Editing a minibinder against a CBM-cenC domain-containing protein

The target was a CBM-cenC domain-containing protein from Verrucomicrobiota.

Target sequence: MRKLTLLFLLCPGMLFAQAAQVDLKNGTLQLGLDGLPIDWKAFPPPNGSGTIFEAAPAGGIVIIDADKANGVGAGQWVSVNPGYKYRAILETKDGTGGVFFSMTFTTKIPPKAGQMRQCQVGEARKWVEAGETGVLEGIAPLEATKAWIWIYSPTAARTDAHVVIKSVKVEDLGAVPAEQVPAAVAAPEKK

Starting binder sequence: MEGYTEEEIEEGRIIADEYLKYLKEEGLDSPAEVAFDAIKYLFILKEYGVSDHMLNLAYILFFFN

Structure prediction before any mutation:
């Protein structure tokens, strides 16, 4: 780590000490009049039968895993720059169980039938236990133009599963050296 | 399939088969992880211009075929 710092004194500006926020909106999942997080896309889509999100009495937003067939999720697109490193942070307060949390980089190149999967060009993901803070980091590959930020409470084995979400943030950690930038994948590859 | 043409069913099947191949390659076998990733994938497909009509078909083919 120390050895590379001297080679890059020609680089203008600051090191990664000054993280900037990405264009993620409504990071506290504040609910609108329809009971859904403003600027987030919800799953399942609203059908007029009930609310899948509630304000918690002590603050935060409860994602309600009411033992539904497909679970409950919320997601948002954010703009990214290829070759930049990003950090997504999910802060939860209380609850039971947890949520899946991911940041998925995508490209602008439209796929064709039989190649649709190739628009996804990178991903960080993890399970976040209720009450924990989840942190994802990833470098946007070449050709990446946006990332899908996704929080999903799966259909639980327990009927009392719920997670209280305090906040979501996405930070721009700046450009990384070119040798660290993943290539955009032209076809799926085995991990 | 009610409400779909043969061409739409074939295109929907190609989408579903492509995704099932991905699941196999990634080794995702937990029903919860599959649901998490499949629903994410539907949002990605929508962003890249797949219609709601075809997304409904892909959803059916992912989960109920």
């Amino acid at each position: 780590m120390r050895k590379l710092t001297l080679l890059f004194l020609l680089c203008p500006g600051m090191l990664f000490a000054q993280a900037a926020q990405v264009d993620l909106k409504n990071g506290t999942l504040q609910l609108g009049l329809d009971g859904l997080p403003i600027d987030w896309k919800a799953f399942p889509p609203p059908n007029g039968s009930g609310t899948i999100f509630e304000a918690a009495p002590a603050g935060g937003i409860v994602i309600i895993d009411a033992d539904k067939a497909n679970g409950v999720g919320a997601g948002q697109w954010v703009s990214v720059n290829p070759g930049y490193k990003y950090r997504a942070i999910l802060e939860t307060k209380d609850g039971t169980g947890g949520v899946f949390f991911s940041m998925t980089f995508t490209t602008k190149i439209p796929p064709k039938a039989g190649q649709m999967r190739q628009c996804q060009v990178g991903e960080a993901r993890k399970w976040v236990e209720a009450g924990e803070t989840g942190v994802l980091e990833g470098i946007a590959p070449l050709e990446a133009t946006k990332a899908w930020i996704w929080i999903y409470s799966p259909t639980a084995a327990r009927t009392d599963a719920h997670v209280v979400i305090k906040s979501v943030k996405v930070e721009d950690l700046g450009a990384v050296p070119a040798e660290q930038v993943p290539a955009a994948v032209a076809a799926p590859e085995k991990k | 399939m009610e409400g779909y043409t043969e061409e739409e069913i074939e295109e929907g099947r190609i989408i579903a088969d492509e995704y099932l191949k991905y699941l196999k390659e990634e080794g995702l076998d937990s029903p919860a992880e599959v649901a998490f990733d499949a629903i994410k994938y539907l949002f990605i497909l929508k962003e890249y211009g797949v219609s709601d009509h075809m997304l409904n078909l892909a959803y059916i083919l992912f989960f109920f075929n």

All structures and effects on binding described here were predicted by computer, and none was measured in a laboratory.

The first trial made the edit I44→L in the binder's second helix, where isoleucine rested against the target's W77, T104 and T106. Computed binding went down. Leucine kept W77 and T106 and reached C119 and W148, but let go of T104. The two side chains are equally large and similarly greasy, so the difference probably lay in shape. The starting design remained the current lead.

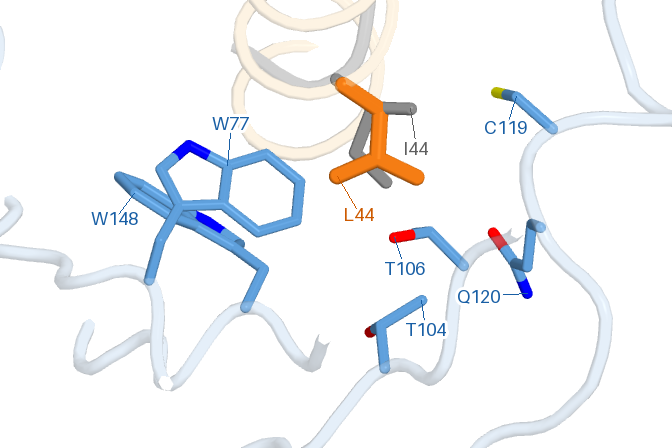
The binder's I44→L near target W77, T104, T106 and W148, with the old side chain gray, the new one orange and target residues blue. Throughout, dashed lines are the polar contacts of just the one model drawn; the discussion ignores those that don't recur across predictions.

Next came K40→T, on the same helix. The lysine made a salt bridge with the target's E123, hydrogen-bonded to Q120 and lay along W148 and W150, close to the like-charged R125. This edit was predicted to impair binding. Threonine touched only W148, and the backbone hydrogen bond from binder F36 to target W150 disappeared. A side chain that branches so near the backbone may have unsettled the helix against the tryptophans.

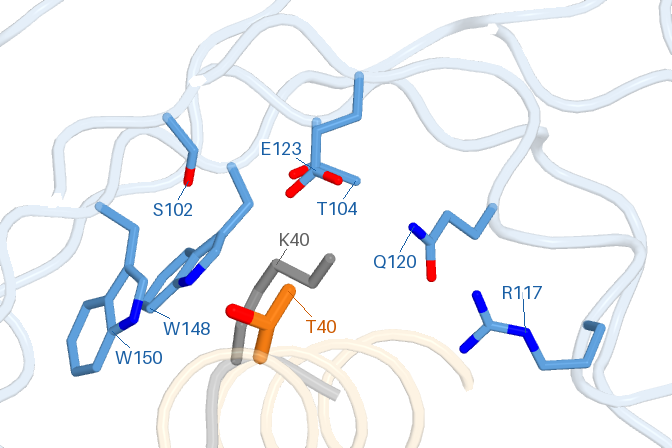
K40→T in the binder, with target Q120, E123, W148 and W150.

The third trial paired E25→M with I39→A. E25, in the first helix, had no steady partner, while I39, in the second, lay against the target's F43, W150 and Y152. Predicted binding was weaker. Methionine only grazed target P188, alanine kept the same aromatic neighbors, and binder F63 picked up target F43 and N70. Alanine plausibly filled that patch less well, though the two edits could not be separated.

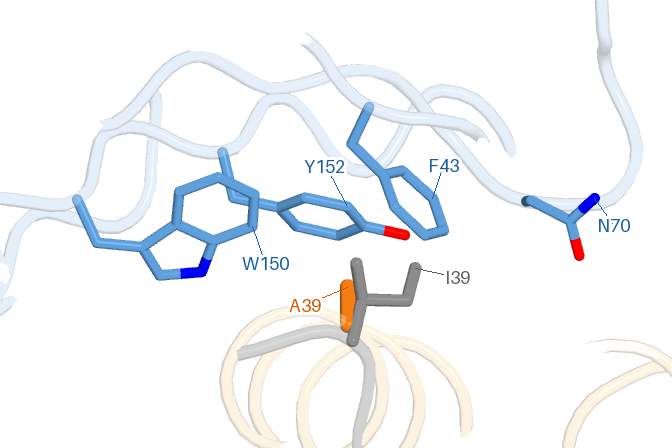
The binder's I39→A beside target F43, W150 and Y152.

E25→R then reversed the charge at that unengaged first-helix position. Computed binding hardly moved, and the current lead stayed. Arginine, like methionine, merely brushed target P188, so position 25 seemed too peripheral to matter much. That hinted, without proving it, that I39→A had been the costly half of the previous trial.

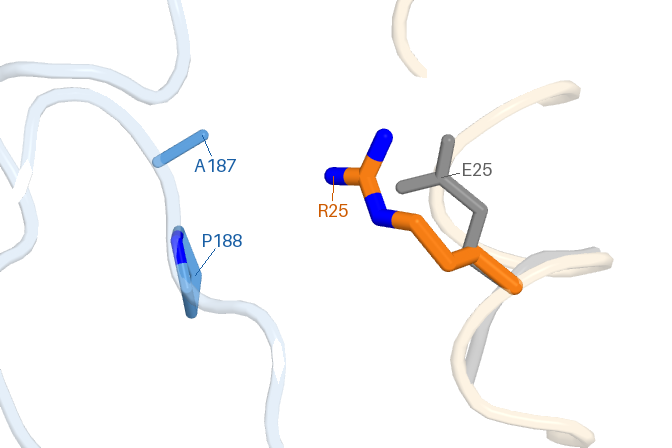
E25→R in the binder, near target A187 and P188.

With I39→K, a lysine replaced the isoleucine nestled among the target's F43, W150 and Y152. Predicted binding fell sharply. The model could no longer place the binder with confidence, so there were no new contacts to read. Most likely, the charged group had to shed its water in this hydrophobic patch without finding an acidic partner.

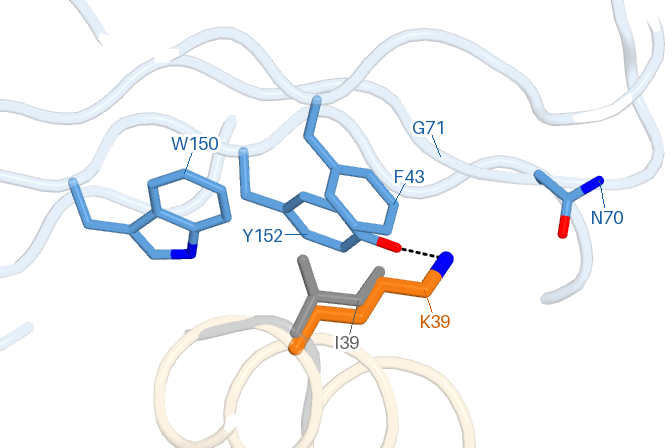
The binder's I39→K with target F43, N70, W150 and Y152.

One helical turn along, the sixth trial made F43→E. The binder's F43 sat against the target's K41, W148, W150 and its own F43. The variant scored far below the current lead in the predictions, and no reliable binding arrangement emerged. Glutamate might in principle pair with K41, but it offers no flat, nonpolar face, which these aromatic neighbors appeared to need.

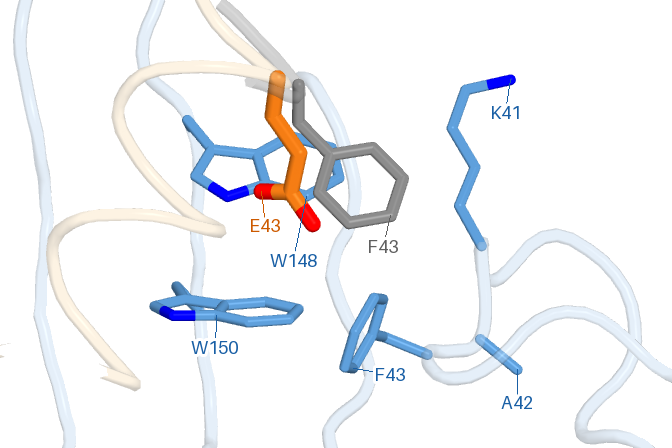
F43→E laid onto the earlier design's pose, with target K41, F43, W148 and W150.

The seventh trial was A35→S, early in the second helix, where alanine touched the target's Y152. Computed binding went up. Serine preserved that contact and added a hydrogen bond to the same tyrosine. Tyrosine carries a polar hydroxyl on its ring, and a small polar neighbor probably satisfied it without crowding. This variant became the current lead.

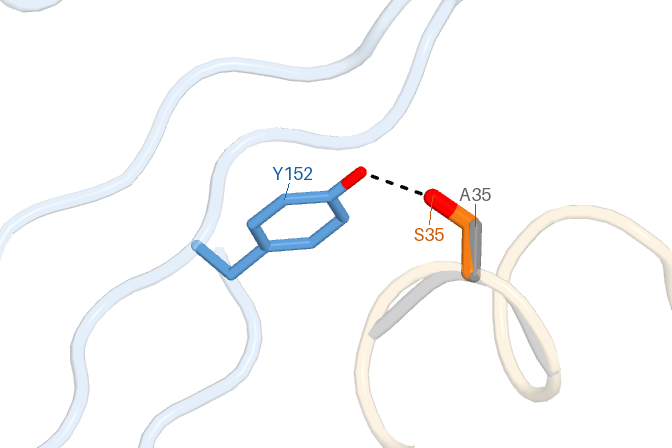
The binder's A35→S next to target Y152.

I44→D put an acid in place of the isoleucine lying on target W77, T104 and T106. Predicted binding was much weaker, and the binder's placement became uncertain. Aspartate is short, charged and costly to bury, so it presumably both removed nonpolar packing and stranded a charge against the target.

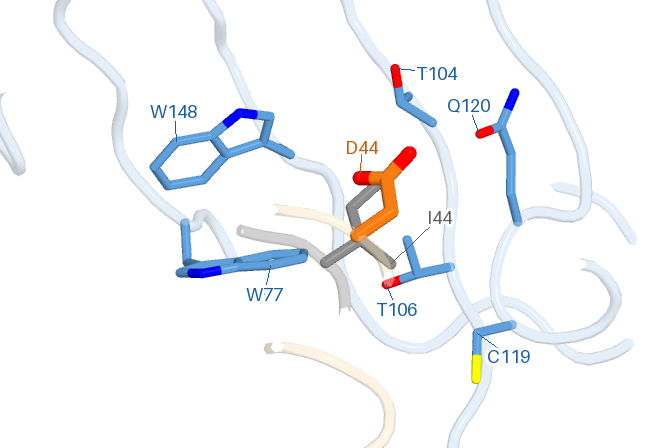
I44→D laid onto the earlier design's pose, with target W77, T104 and T106.

The ninth trial made I44→V, trimming one carbon from that same isoleucine on target W77, T104 and T106. It was predicted to impair binding. Valine held W77 and T106 but, like leucine, missed T104. Together, the substitutions suggested that the site favored isoleucine's particular combination of length and branching.

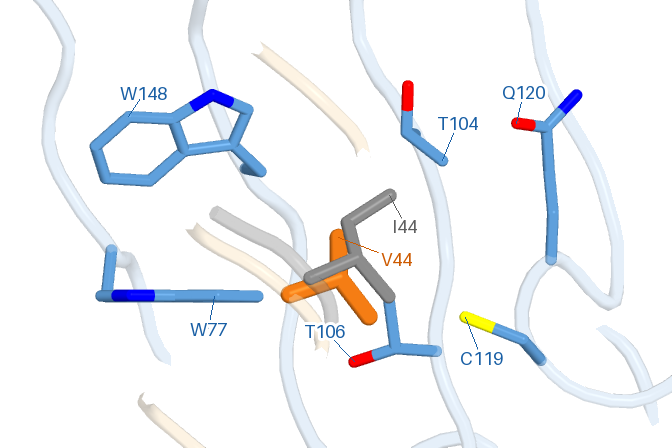
I44→V in the binder, facing target W77, T104 and T106.

F36→W enlarged a second-helix ring that touched the target's F100, S102, R125, W150 and Y152, and whose backbone hydrogen-bonded to W150. Predicted binding was about the same. Tryptophan reproduced all those contacts, and binder K40 no longer sat close to target R125. The site apparently accommodated either ring without rewarding extra bulk, and the current lead kept phenylalanine.

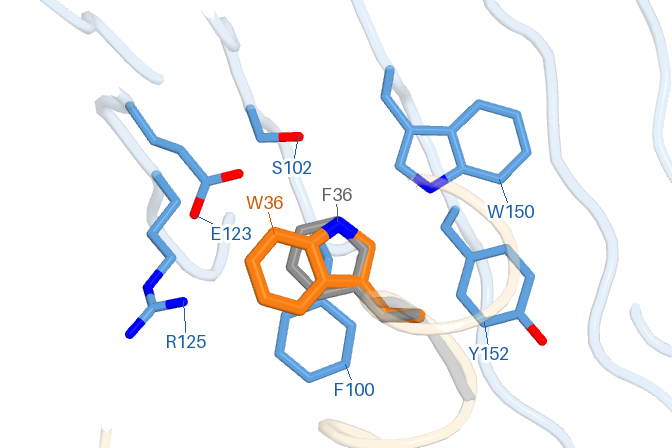
The binder's F36→W among target F100, S102, R125, W150 and Y152.

The eleventh trial combined I15→V in the first helix with A58→L in the third. In the current lead, I15 leaned on the target's M116, and A58 had no lasting contact with the target. Computed binding went up. Valine still touched M116 and leucine still had no steady partner, so the contacts did not explain the gain, and this trial alone could not credit either edit. Both were carried forward into the new current lead.

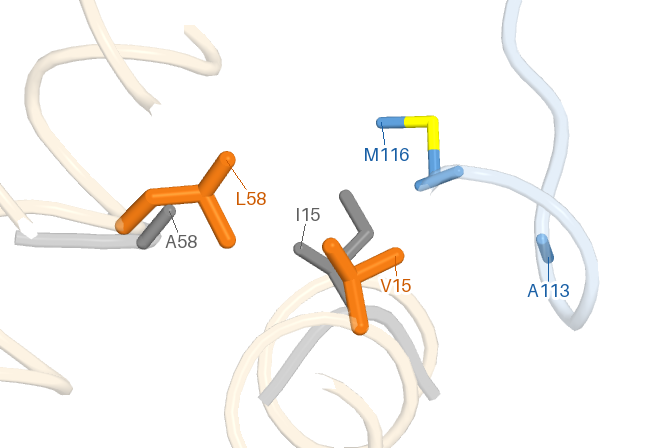
I15→V and A58→L in the binder, with target A113 and M116.

F43→I exchanged the binder's ring, set against target K41, F43, W148 and W150, for a branched aliphatic side chain. Computed binding went down steeply. Isoleucine retained the tryptophans but lost K41 and F43. Elsewhere, binder F36 lost its contact with S102 and its hydrogen bond to W150, and binder Y41 lost its bond to the R117 backbone. Hydrophobicity alone was evidently insufficient, and the broad ring probably helped seat the whole helix.

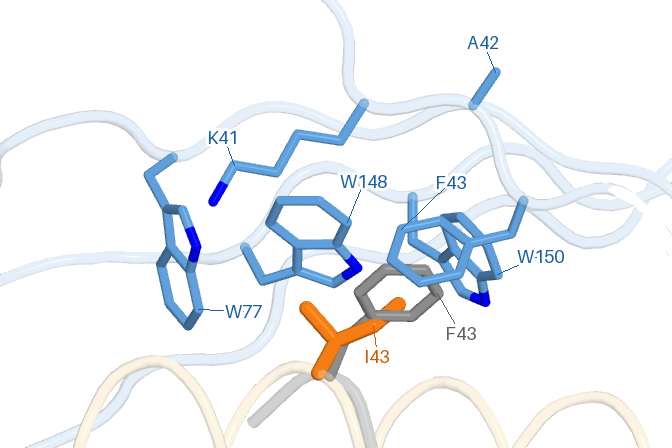
The binder's F43→I with target K41, F43, W148 and W150.

The thirteenth trial made K40→S. At this point the lysine bridged to target E123, lay on W148 and W150, and sat near R125. Predicted binding was essentially unchanged, and the current lead kept lysine. Serine hydrogen-bonded to W148 and touched W150, while binder I44 gained contact with W148. The salt bridge thus looked dispensable, perhaps offset by the new bond and by relief from R125's repulsion. Unlike threonine, tried in an earlier background, serine left F36's backbone bond intact.

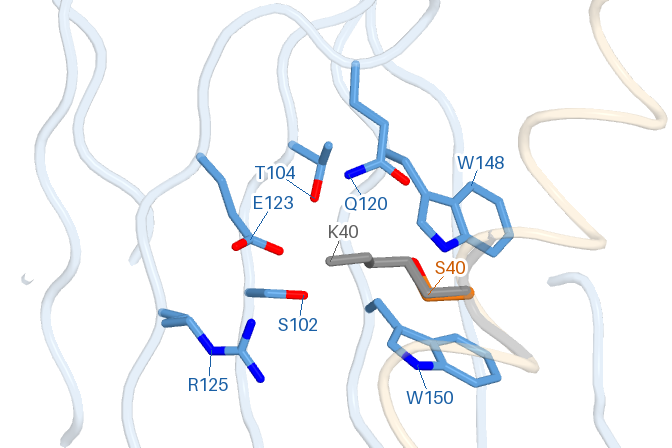
K40→S in the binder, with target E123, R125, W148 and W150.

V15→I restored the original residue where valine touched target M116. Predicted binding was stronger. Isoleucine reached A113 as well as M116, binder E18 gained packing and a hydrogen bond to the backbone at target R117, and binder Y19 met Q120, although Y41 left M116. The extra carbon seemed to settle the first helix more snugly, and this variant became the current lead.

It differed from the seventh trial's design only by A58→L, so that edit earned credit for the predicted gain between them. Leucine may have firmed up the binder's own fold, though the contacts could not show this.

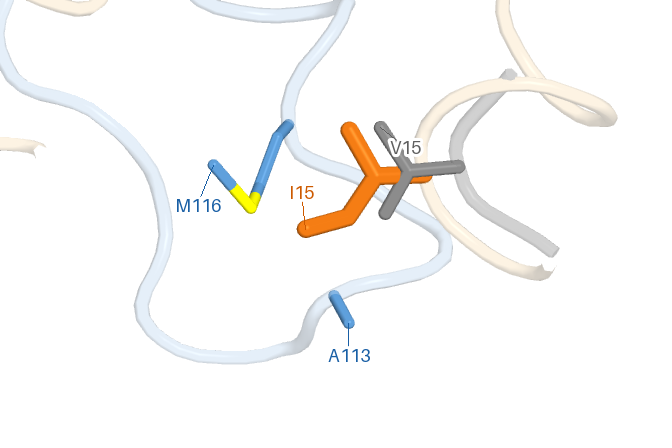
The binder's V15→I beside target A113 and M116.

L45→A shortened a second-helix residue that lay against the target's I109 and M116. The edit was predicted to impair binding. Alanine kept M116 but lost I109, and the first helix rearranged its contacts: I14 left target A113, I15 traded M116 for G114, and E18 left G114. Binder E33 gained a salt bridge to R125 and Y41 a bond to the A113 backbone, but these apparently could not replace leucine's nonpolar bulk.

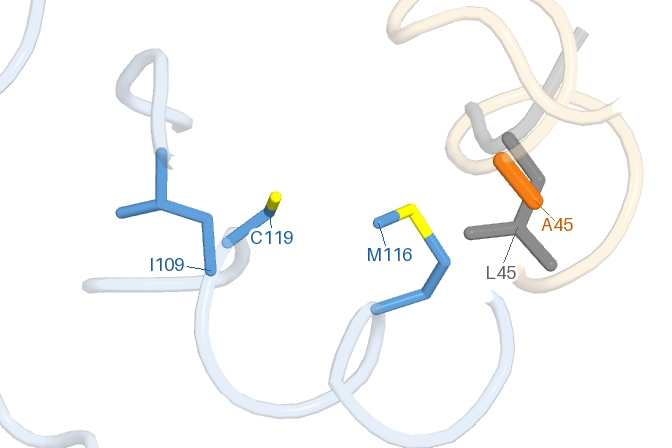
L45→A in the binder, near target I109, M116 and C119.

The sixteenth trial joined I15→L with E47→S. I15 touched target A113 and M116, while E47, late in the second helix, lay against W77 and K146, with a hydrogen bond to the first and a salt bridge to the second. In the predictions, the pair scored below the current lead. Leucine kept only M116, binder I14 left A113, and binder E18 lost its bonds to the M116 and R117 backbone. Serine touched W77 and hydrogen-bonded to K146, and binder Y48 gained bonds to T107. Either the looser first helix or the missing salt bridge could have been responsible.

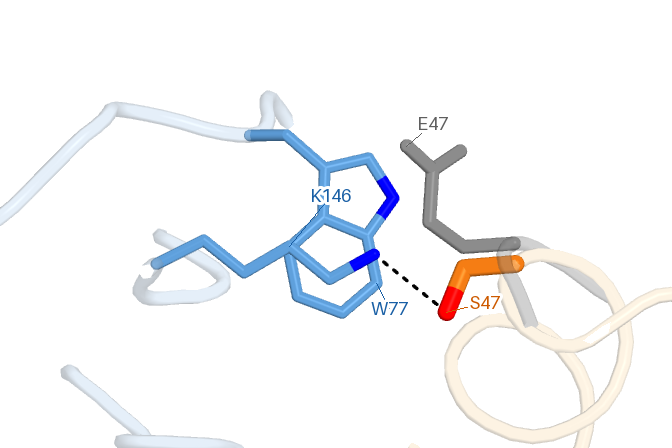
The binder's E47→S with target W77 and K146.

I15→F placed a ring where isoleucine met target A113 and M116. Computed binding went down. Phenylalanine kept both and added K112, but binder E18 shifted toward G114 and M116, losing its hold on R117, and binder Y19 also left R117. The larger side chain probably nudged the helix out of its preferred position.

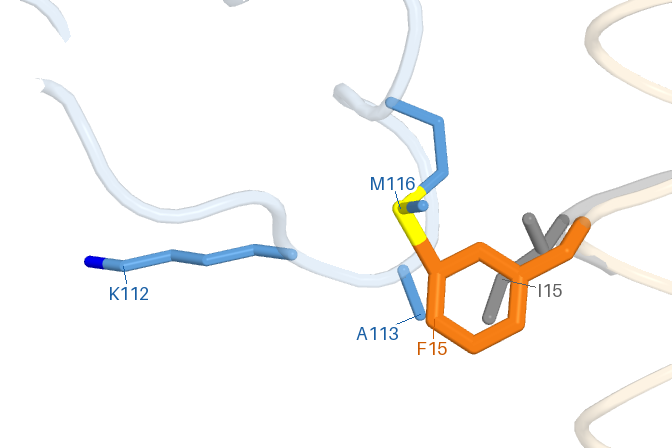
I15→F in the binder, beside target K112, A113 and M116.

The best design overall came from the fourteenth trial. It carried A35→S and A58→L, its modelled interface was confident, and its predicted binding was far stronger than that of the starting design.

Final binder sequence: MEGYTEEEIEEGRIIADEYLKYLKEEGLDSPAEVSFDAIKYLFILKEYGVSDHMLNLLYILFFFN

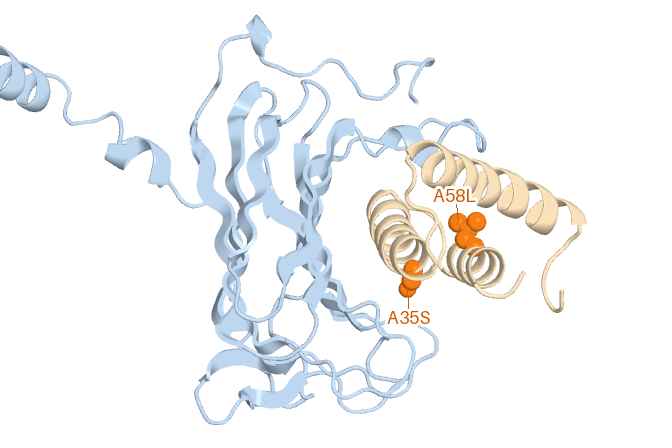
The final complex, with the target pale blue, the binder pale orange and side chains that differ from the start as orange spheres.

For this target, the predictions favored a second helix that laid closely fitted nonpolar side chains on an aromatic surface. That meant phenylalanine or tryptophan at 36, isoleucine at 39 and 44, phenylalanine at 43, and leucine at 45 against target I109 and M116. Beside them, they favored a small hydrogen-bonding serine at 35 for target Y152, and accepted lysine or serine at 40. Binder E47 and Y48 supplied polar contacts to target W77, K146 and T106, though neither was tested alone.

In the first helix, the predictions favored isoleucine at 15, with E18 bonding to the target backbone from Q115 to R117. Position 25 seemed to matter little, while leucine was preferred to alanine at 58 despite having no steady target contact. The edits to avoid, by these predictions, were above all lysine at 39, acids at 43 or 44 and loss of the ring at 43, followed by threonine at 40, alanine at 45, and smaller or differently shaped hydrophobic side chains at 15 and 44.